# Editing a nanobody against a bacterial GntR family regulator

The target is a bacterial GntR family transcriptional regulator, possibly just one domain of it, and the binder is a 117-residue nanobody.

Target sequence: MLIIVDPHSGVPVYRQLMDQIKFHITTGLLKPGDELPSTRTLSSELGVNPMTISKAYSFLEREDVVERRPGRPLVVKSLPGETIKDKKMDQLKESLSSTVTMVKQLGIEYEEALKTFRELLEDKSDATAHYKEDDK

Starting nanobody: QVQLVESGGGLVQSGDSLRLSCTASGRTFGIDFMGWYRQAPGKRRELVADITRSGGTDYADSVKGRFTISRDNTKDTVYLQMNSLKPEDTAVYYCNAADPRSLGEYWGKGTQVTVSS

Folding the sequences together gives this model.
């Protein structure tokens, strides 16, 4: 499982851990029934104190994305399709929040913003090509 | 809601000691983790020390052997004893508390620690 920790990012390491694990769950890299590494194993792999990993795992358990089993590793839960959809939409909303702020600050009209977003969604190519032509 | 109030910051000389405290108030019954982060000028915030309700501790490598975190669960207070202070320890020190049961993360407003050479 790929996890990249930056202790100097300004975001607490346990927050970085839990956010990346949730991202892997929602993208399907971690599937229902998959086991998370033990706190000791992940601590060794990342160079992070086991207590920090335990903190992240406690938040994940409370959010009901993983299940604690006595004497066994945490396991990724099988979530209802509606719950998975809600989590995906939450991630999309978070990503769009800064974009919406920028749209308002630039004074871009509502319908133009919607049209632009629709065009980006309909573009099957890598979206990076079209904004390289802007010299703003 | 939980409020965290830090105290004990100040200006000291290299080699001196200083003790920070942080008291949690409000809905504190679920707080399992309390600790200290710091942010030096021009740097991002980093962990200094963390402690669980049961007494498990974690320290940044840069402070091991010099700093000691402790906790009084009856007062919902965490302490940071900072010995052998160095100019590199100069930062705003923030108290942090975490309550996973309520998905709570709480931060104090910070206390300045300045270590002159």
């Amino acid at each position: 499982m790929l996890i990249i920790v930056d202790p100097h990012s300004g975001v607490p390491v346990y927050r970085q851990l839990m956010d990346q694990i949730k991202f892997h769950i929602t993208t399907g890299l971690l599937k229902p029934g998959d086991e998370l590494p033990s706190t000791r194993t992940l601590s060794s792999e990342l160079g992070v104190n086991p207590m920090t990993i335990s903190k992240a795992y406690s938040f994940l358990e409370r959010e009901d994305v993983v299940e604690r089993r006595p004497g066994r590793p945490l396991v990724v839960k099988s979530l209802p399709g509606e719950t998975i959809k809600d989590k995906k939409m939450d991630q999309l909303k978070e990503s769009l929040s800064s974009t919406v702020t920028m749209v308002k600050q630039l004074g871009i009209e509502y319908e133009e913003a919607l049209k632009t977003f629709r065009e980006l969604l309909e573009d099957k190519s890598d979206a990076t090509a079209h904004y390289k032509e802007d010299d703003k | 809601q939980v409020q965290l109030v830090e105290s004990g910051g100040g200006l000291v000389q290299s080699g001196d000691s200083l003790r920070l405290s942080c008291t949690a108030s409000g809905r504190t019954f679920g707080i399992d983790f309390m600790g200290w982060y710091r942010q030096a000028p021009g740097k991002r915030r980093e962990l200094v020390a963390d402690i669980t309700r049961s007494g498990g501790t974690d320290y940044a490598d840069s402070v091991k052997g010099r700093f000691t975190i402790s906790r009084d669960n009856t007062k919902d207070t965490v302490y940071l004893q900072m010995n052998s202070l160095k100019p590199e320890d100069t930062a705003v020190y923030y108290c942090n508390a975490a309550d996973p049961r309520s998905l709570g993360e709480y931060w104090g407003k910070g206390t300045q620690v300045t270590v002159s050479s």

Numbering runs sequentially along each chain, not by an antibody scheme. All structures and binding effects here are computed, and none has been tested experimentally.

The starting nanobody sits on a mostly helical surface. In CDR1 and CDR2, F33, D50, T52 and D58 gather around the target's M51, with D50 forming a salt bridge to target K55. CDR3 lies across the target's S58, F59, R62 and E63, while its E105 reaches target Y14 and R15. Framework residues Y37, R44, R45 and W107 meet the target loop from H8 to P12.

Each variant is built on, and compared with, the best design so far, called the parent sequence.

## F33Y/P100V

F33 in CDR1 packs against the target's M51 and K55, and P100 in CDR3 rests on target S58 and F59. Changing them to tyrosine and valine makes the modelled interaction much stronger, and this variant becomes the parent sequence.

Y33 keeps the same partners, while V100 adds target R62. A branched side chain may cover this helix better than proline's ring, though this comparison cannot divide the credit between the edits.

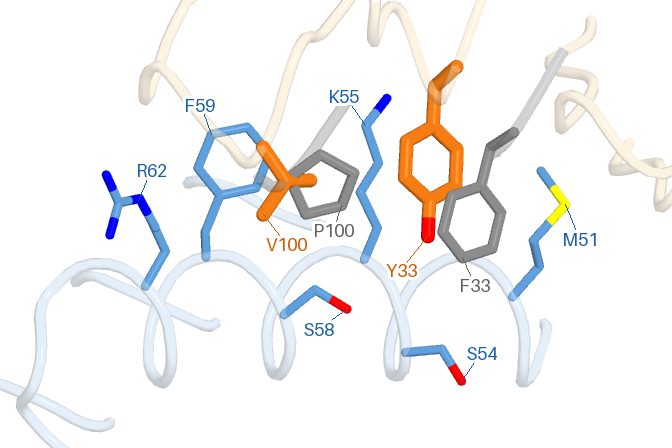
F33Y and P100V near target M51, S54, K55, S58, F59 and R62, with old side chains gray, new ones orange and target residues blue. Here and below, any dashes link polar atoms that lie close in one sampled model; the description keeps to bonds found in a majority of the models.

## D58N/R101Y

The binder's D58 hydrogen-bonds to target N49 and T52, and R101 bonds through its backbone to target R62. The predicted effect of the two edits is strongly negative, so both are dropped.

The variant has no reliable modelled pose. Asparagine may be a poorer hydrogen-bond acceptor than aspartate here, or tyrosine may disturb CDR3.

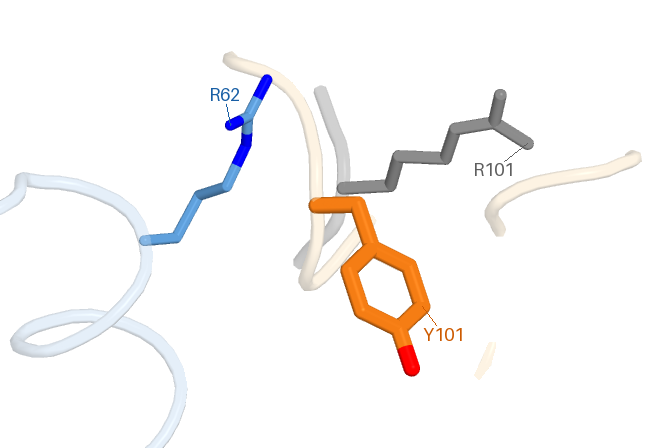
R101Y beside target R62, with the variant overlaid on the earlier pose.

## I51L/R101A

I51 in CDR2 only grazes the target's M51, and R101 has its backbone bond to target R62. This pair is predicted to be neutral, leaving the parent sequence unchanged.

L51 stays peripheral and A101 keeps the bond. A main-chain contact can survive the loss of a side chain, which probably makes the arginine dispensable.

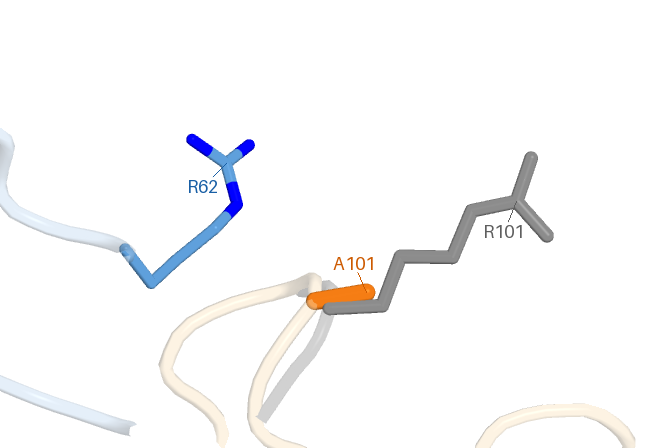
R101A next to target R62.

## D99Y

D99 in CDR3 makes only glancing contact with target F59. Tyrosine here is predicted to be highly deleterious and is not kept.

No convincing pose emerges. Since the aspartate hardly touches the target, the bulky ring or lost charge may instead upset the shape of CDR3.

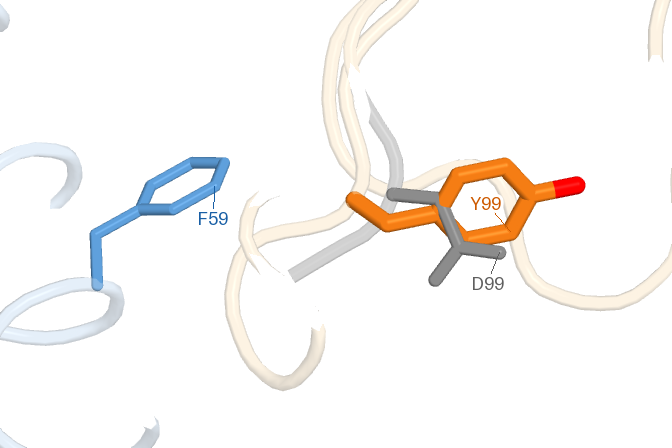
D99Y and target F59, with the variant placed on the earlier pose.

## D99E

The same aspartate, at the fringe of target F59, is now lengthened by one methylene. The modelled interaction gets stronger, and E99 joins the parent sequence.

E99 still scarcely reaches the target. Elsewhere, the binder's E105 gains packing on target Y14, while L103 loses its contact with target F59. These shifts don't clearly explain the gain, but they suggest an indirect effect on the loop.

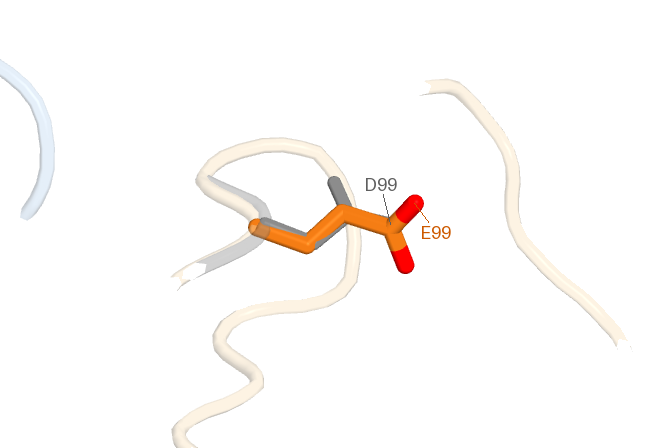
D99E, with no target residue close enough to be drawn.

## Y33W

Y33 lies against the target's M51 and K55. With tryptophan in its place, the predicted effect is negative, so tyrosine stays.

W33 touches the same residues, but the binder's D58 loses its hydrogen bond to target T52. The larger ring may nudge the neighboring CDR2 out of position.

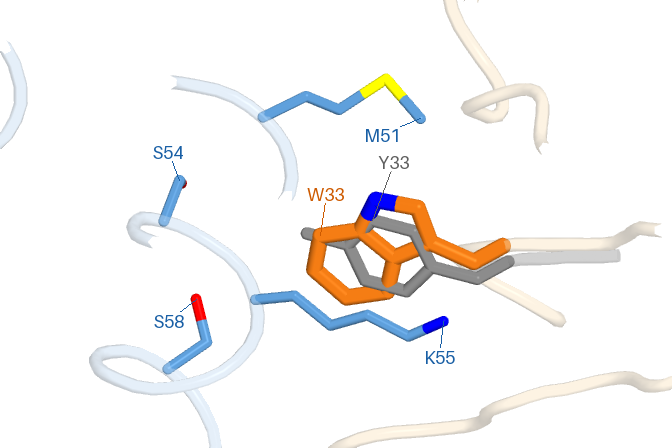
Y33W among target M51, S54, K55 and S58.

## D50S/V100A

D50 packs on target M51 and pairs with target K55, while V100 covers target S58, F59 and R62. Shrinking both makes the modelled interaction much weaker, and the variant is discarded.

Its pose is uncertain. Serine cannot form the salt bridge and alanine offers less nonpolar surface, so either edit could be responsible.

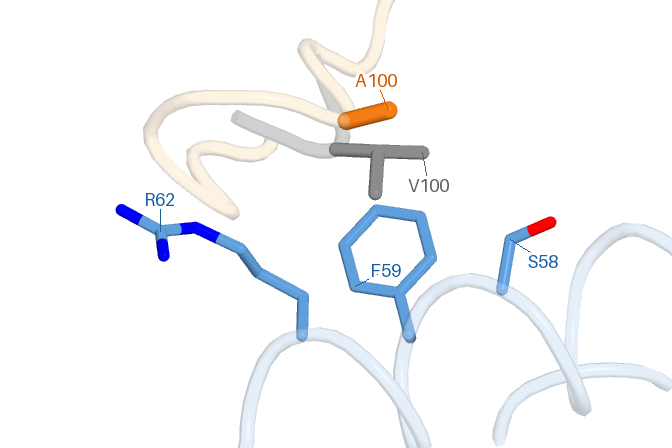
V100A by target S58, F59 and R62, with the variant overlaid on the earlier pose.

## L103R

In the parent sequence, L103 of CDR3 leans on the target's R62 and E63. Arginine is predicted to be strongly deleterious, and leucine is retained.

No dependable pose is found. Although arginine could in principle pair with target E63, it also brings positive charge close to target R62 and gives up leucine's compact hydrophobic surface.

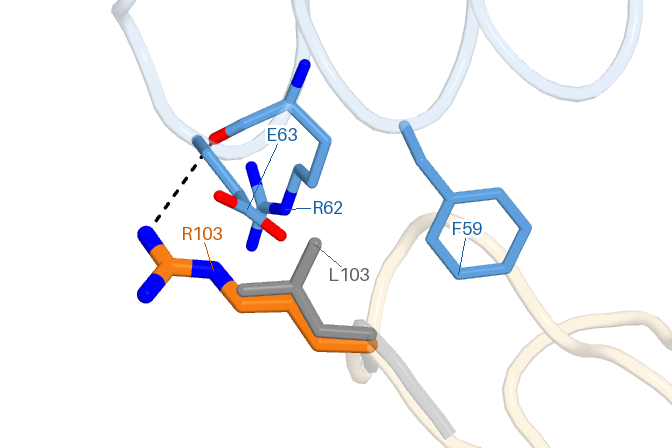
L103R near target F59, R62 and E63.

## D50Q/D58N

These edits replace two CDR2 acids with amides: D50, the partner of target K55, and D58, which bonds to target N49 and T52. The predicted effect is large and negative, so neither is adopted.

The complex cannot be modelled with confidence. Amides can still hydrogen-bond, which suggests that charge matters at one or both positions.

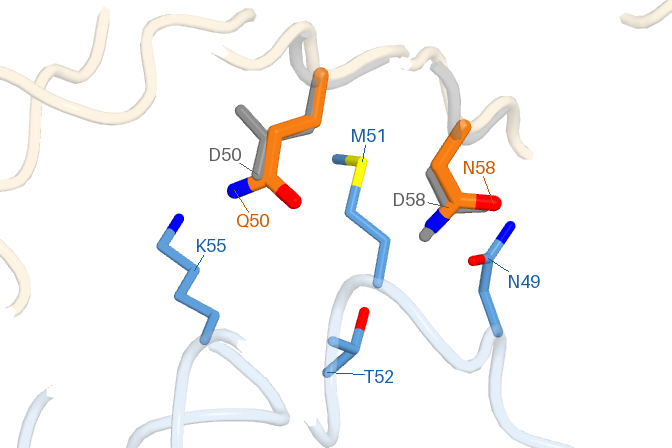
D50Q and D58N with target N49, M51, T52 and K55, the variant set on the earlier pose.

## V100P

V100 contacts target S58, F59 and R62, and this edit restores the original proline. The modelled interaction gets weaker, so the parent sequence keeps valine.

P100 no longer reaches target R62. The binder's T57 gains a backbone hydrogen bond to target N49, and E105 trades packing on target Y14 for a salt bridge to target R15, evidently without making up the loss. This single edit shows that valine has a predicted advantage of its own, plausibly from broader packing.

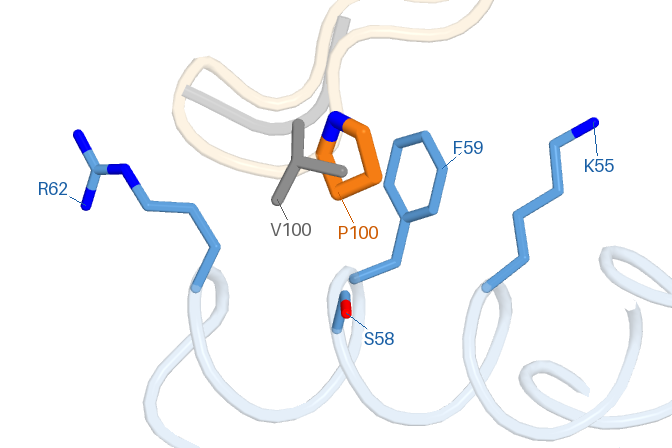
V100P alongside target K55, S58, F59 and R62.

## Y33L/D58L

Y33 packs on target M51 and K55, and the binder's D58 bonds to target N49 and T52. Leucine at both positions is predicted to be very deleterious, and the pair is rejected.

There is no trustworthy pose to inspect. The variant removes both an aromatic face and a hydrogen-bonding side chain, and their effects cannot be separated here.

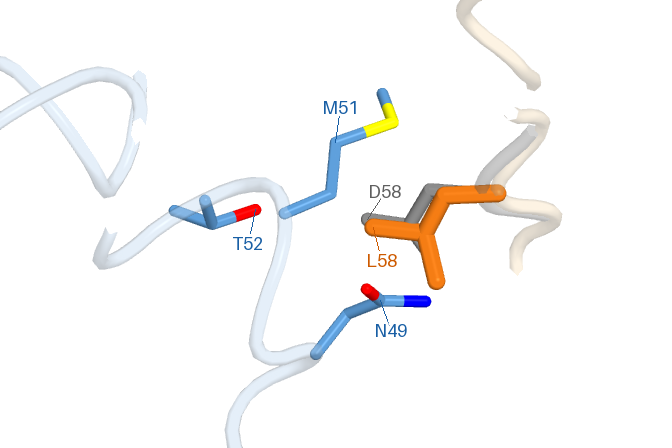
D58L near target N49, M51 and T52, with the variant laid over the earlier pose.

## D50E/G56V

D50 touches target M51 and forms the salt bridge to target K55, whereas G56 barely brushes M51. Together these edits are predicted to be beneficial, and both enter the parent sequence.

E50 preserves both contacts, and V56 now packs on target M51. Meanwhile Y33 loses contact with that methionine, and D58 loses its bond to target T52. Valine's added hydrophobic surface is a plausible cause of the gain, but glutamate's longer reach could also contribute.

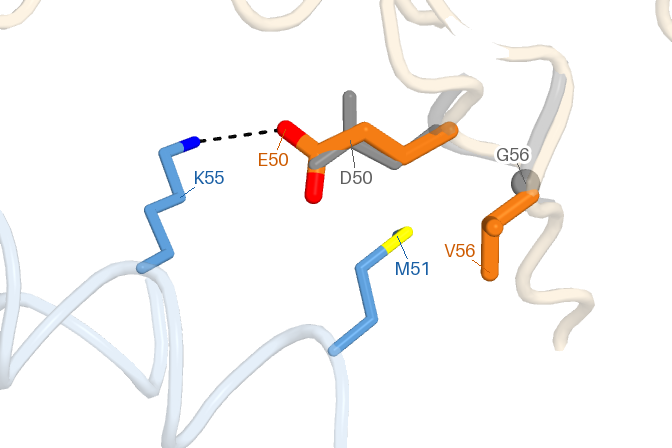
D50E and G56V beside target M51 and K55.

## A98M

A98 in CDR3 sits against target F59. On changing it to methionine, the modelled interaction gets far weaker, so alanine remains.

M98 actually reaches further, touching target Y14 and K55 as well as F59. However, the binder's E105 stops packing on target Y14, and W107 comes off target P12. The longer side chain probably acts as a wedge, making its own contacts at its neighbors' expense.

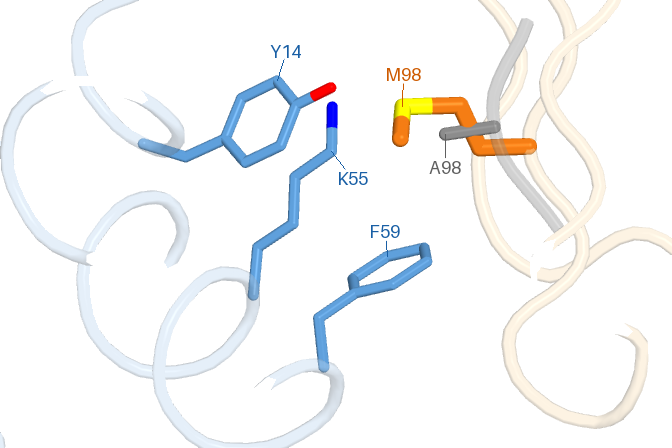
A98M among target Y14, K55 and F59.

## V56I

V56 packs on the target's M51, and isoleucine extends it by one carbon. The predicted effect is essentially nil, and the parent sequence stands.

I56 makes the same contact. Either branched side chain seems sufficient to cover this part of the methionine.

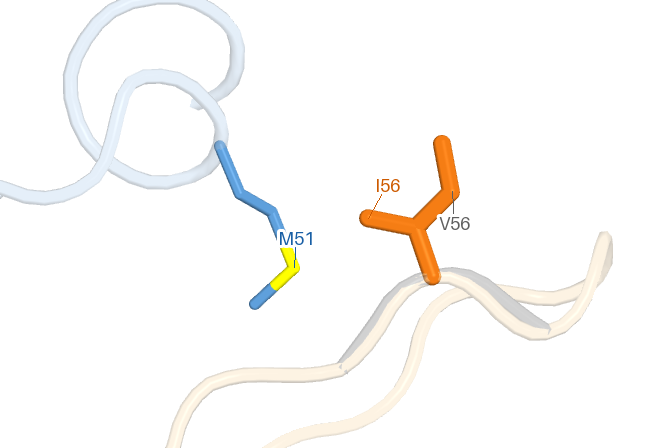
V56I by target M51, with the old binder placed on the new pose.

## Y33F/V100P

Y33 now packs on target K55, and V100 on target S58, F59 and R62. Returning both to their starting residues has a strongly negative predicted effect, and the reversions are discarded.

F33 touches target M51 and K55, while P100 again misses target R62. The drop is larger than for V100P alone, hinting that tyrosine's hydroxyl helps. The parent sequence differs between those comparisons, though, and no hydroxyl contact explains it.

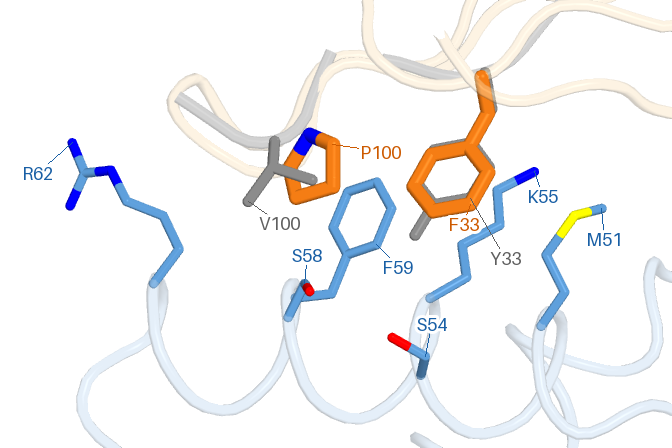
Y33F and V100P with target M51, S54, K55, S58, F59 and R62.

## Y33L

Y33, resting on target K55, is changed to leucine on its own. The modelled interaction becomes much weaker, so tyrosine is kept.

The pose is again unreliable. A flat ring probably supports the lysine's long side chain better than leucine can, although the tryptophan result suggests a limit on ring size.

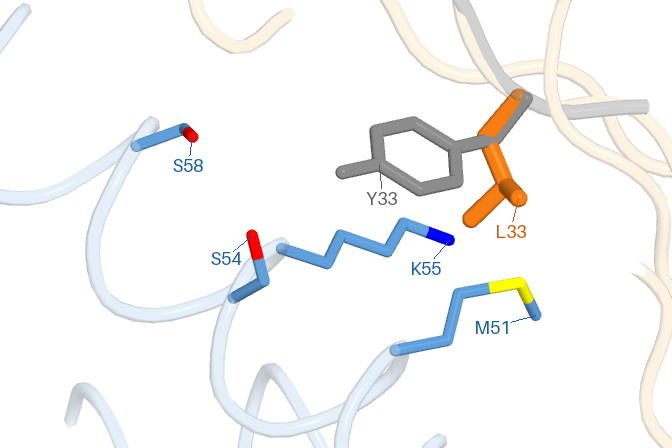
Y33L near target M51, S54, K55 and S58, with the variant overlaid on the earlier pose.

## What the predictions favor for this target

The best design overall carries F33Y/D50E/G56V/D99E/P100V. It has a confidently modelled interface and is predicted to bind much more strongly than the start.

Final nanobody: QVQLVESGGGLVQSGDSLRLSCTASGRTFGIDYMGWYRQAPGKRRELVAEITRSGVTDYADSVKGRFTISRDNTKDTVYLQMNSLKPEDTAVYYCNAAEVRSLGEYWGKGTQVTVSS

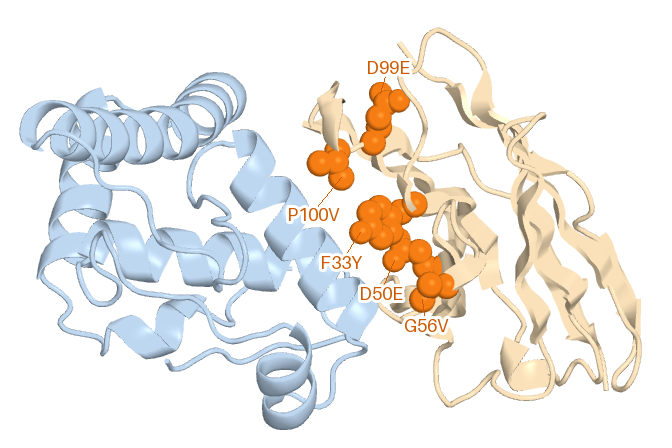
The whole final complex, with the target pale blue, the binder pale orange and side chains that differ from the start as orange spheres.

Around the target's M51 and K55, the predictions favor tyrosine at binder position 33 and an acid at 50, with glutamate accompanied by valine or isoleucine at 56. D58 is best left bonding to target N49. Every variant that removes the charge at 50 or 58 fares badly in the models, though each also carries a second edit.

Along the target's S58, F59, R62 and E63, the models prefer compact nonpolar side chains: A98, V100 and L103. Position 99 favors glutamate despite hardly touching the target, and 101 appears to contribute mainly through its backbone. E105 on target Y14 and the framework contacts with the target's H8 to P12 loop complete the interface, but are never edited directly.

The predictions argue against leucine or tryptophan at binder position 33, methionine at 98, tyrosine at 99, proline at 100 and arginine at 103. They favor modest additions that fit against the target's helices while leaving the neighboring packing and the salt bridge to its K55 largely intact.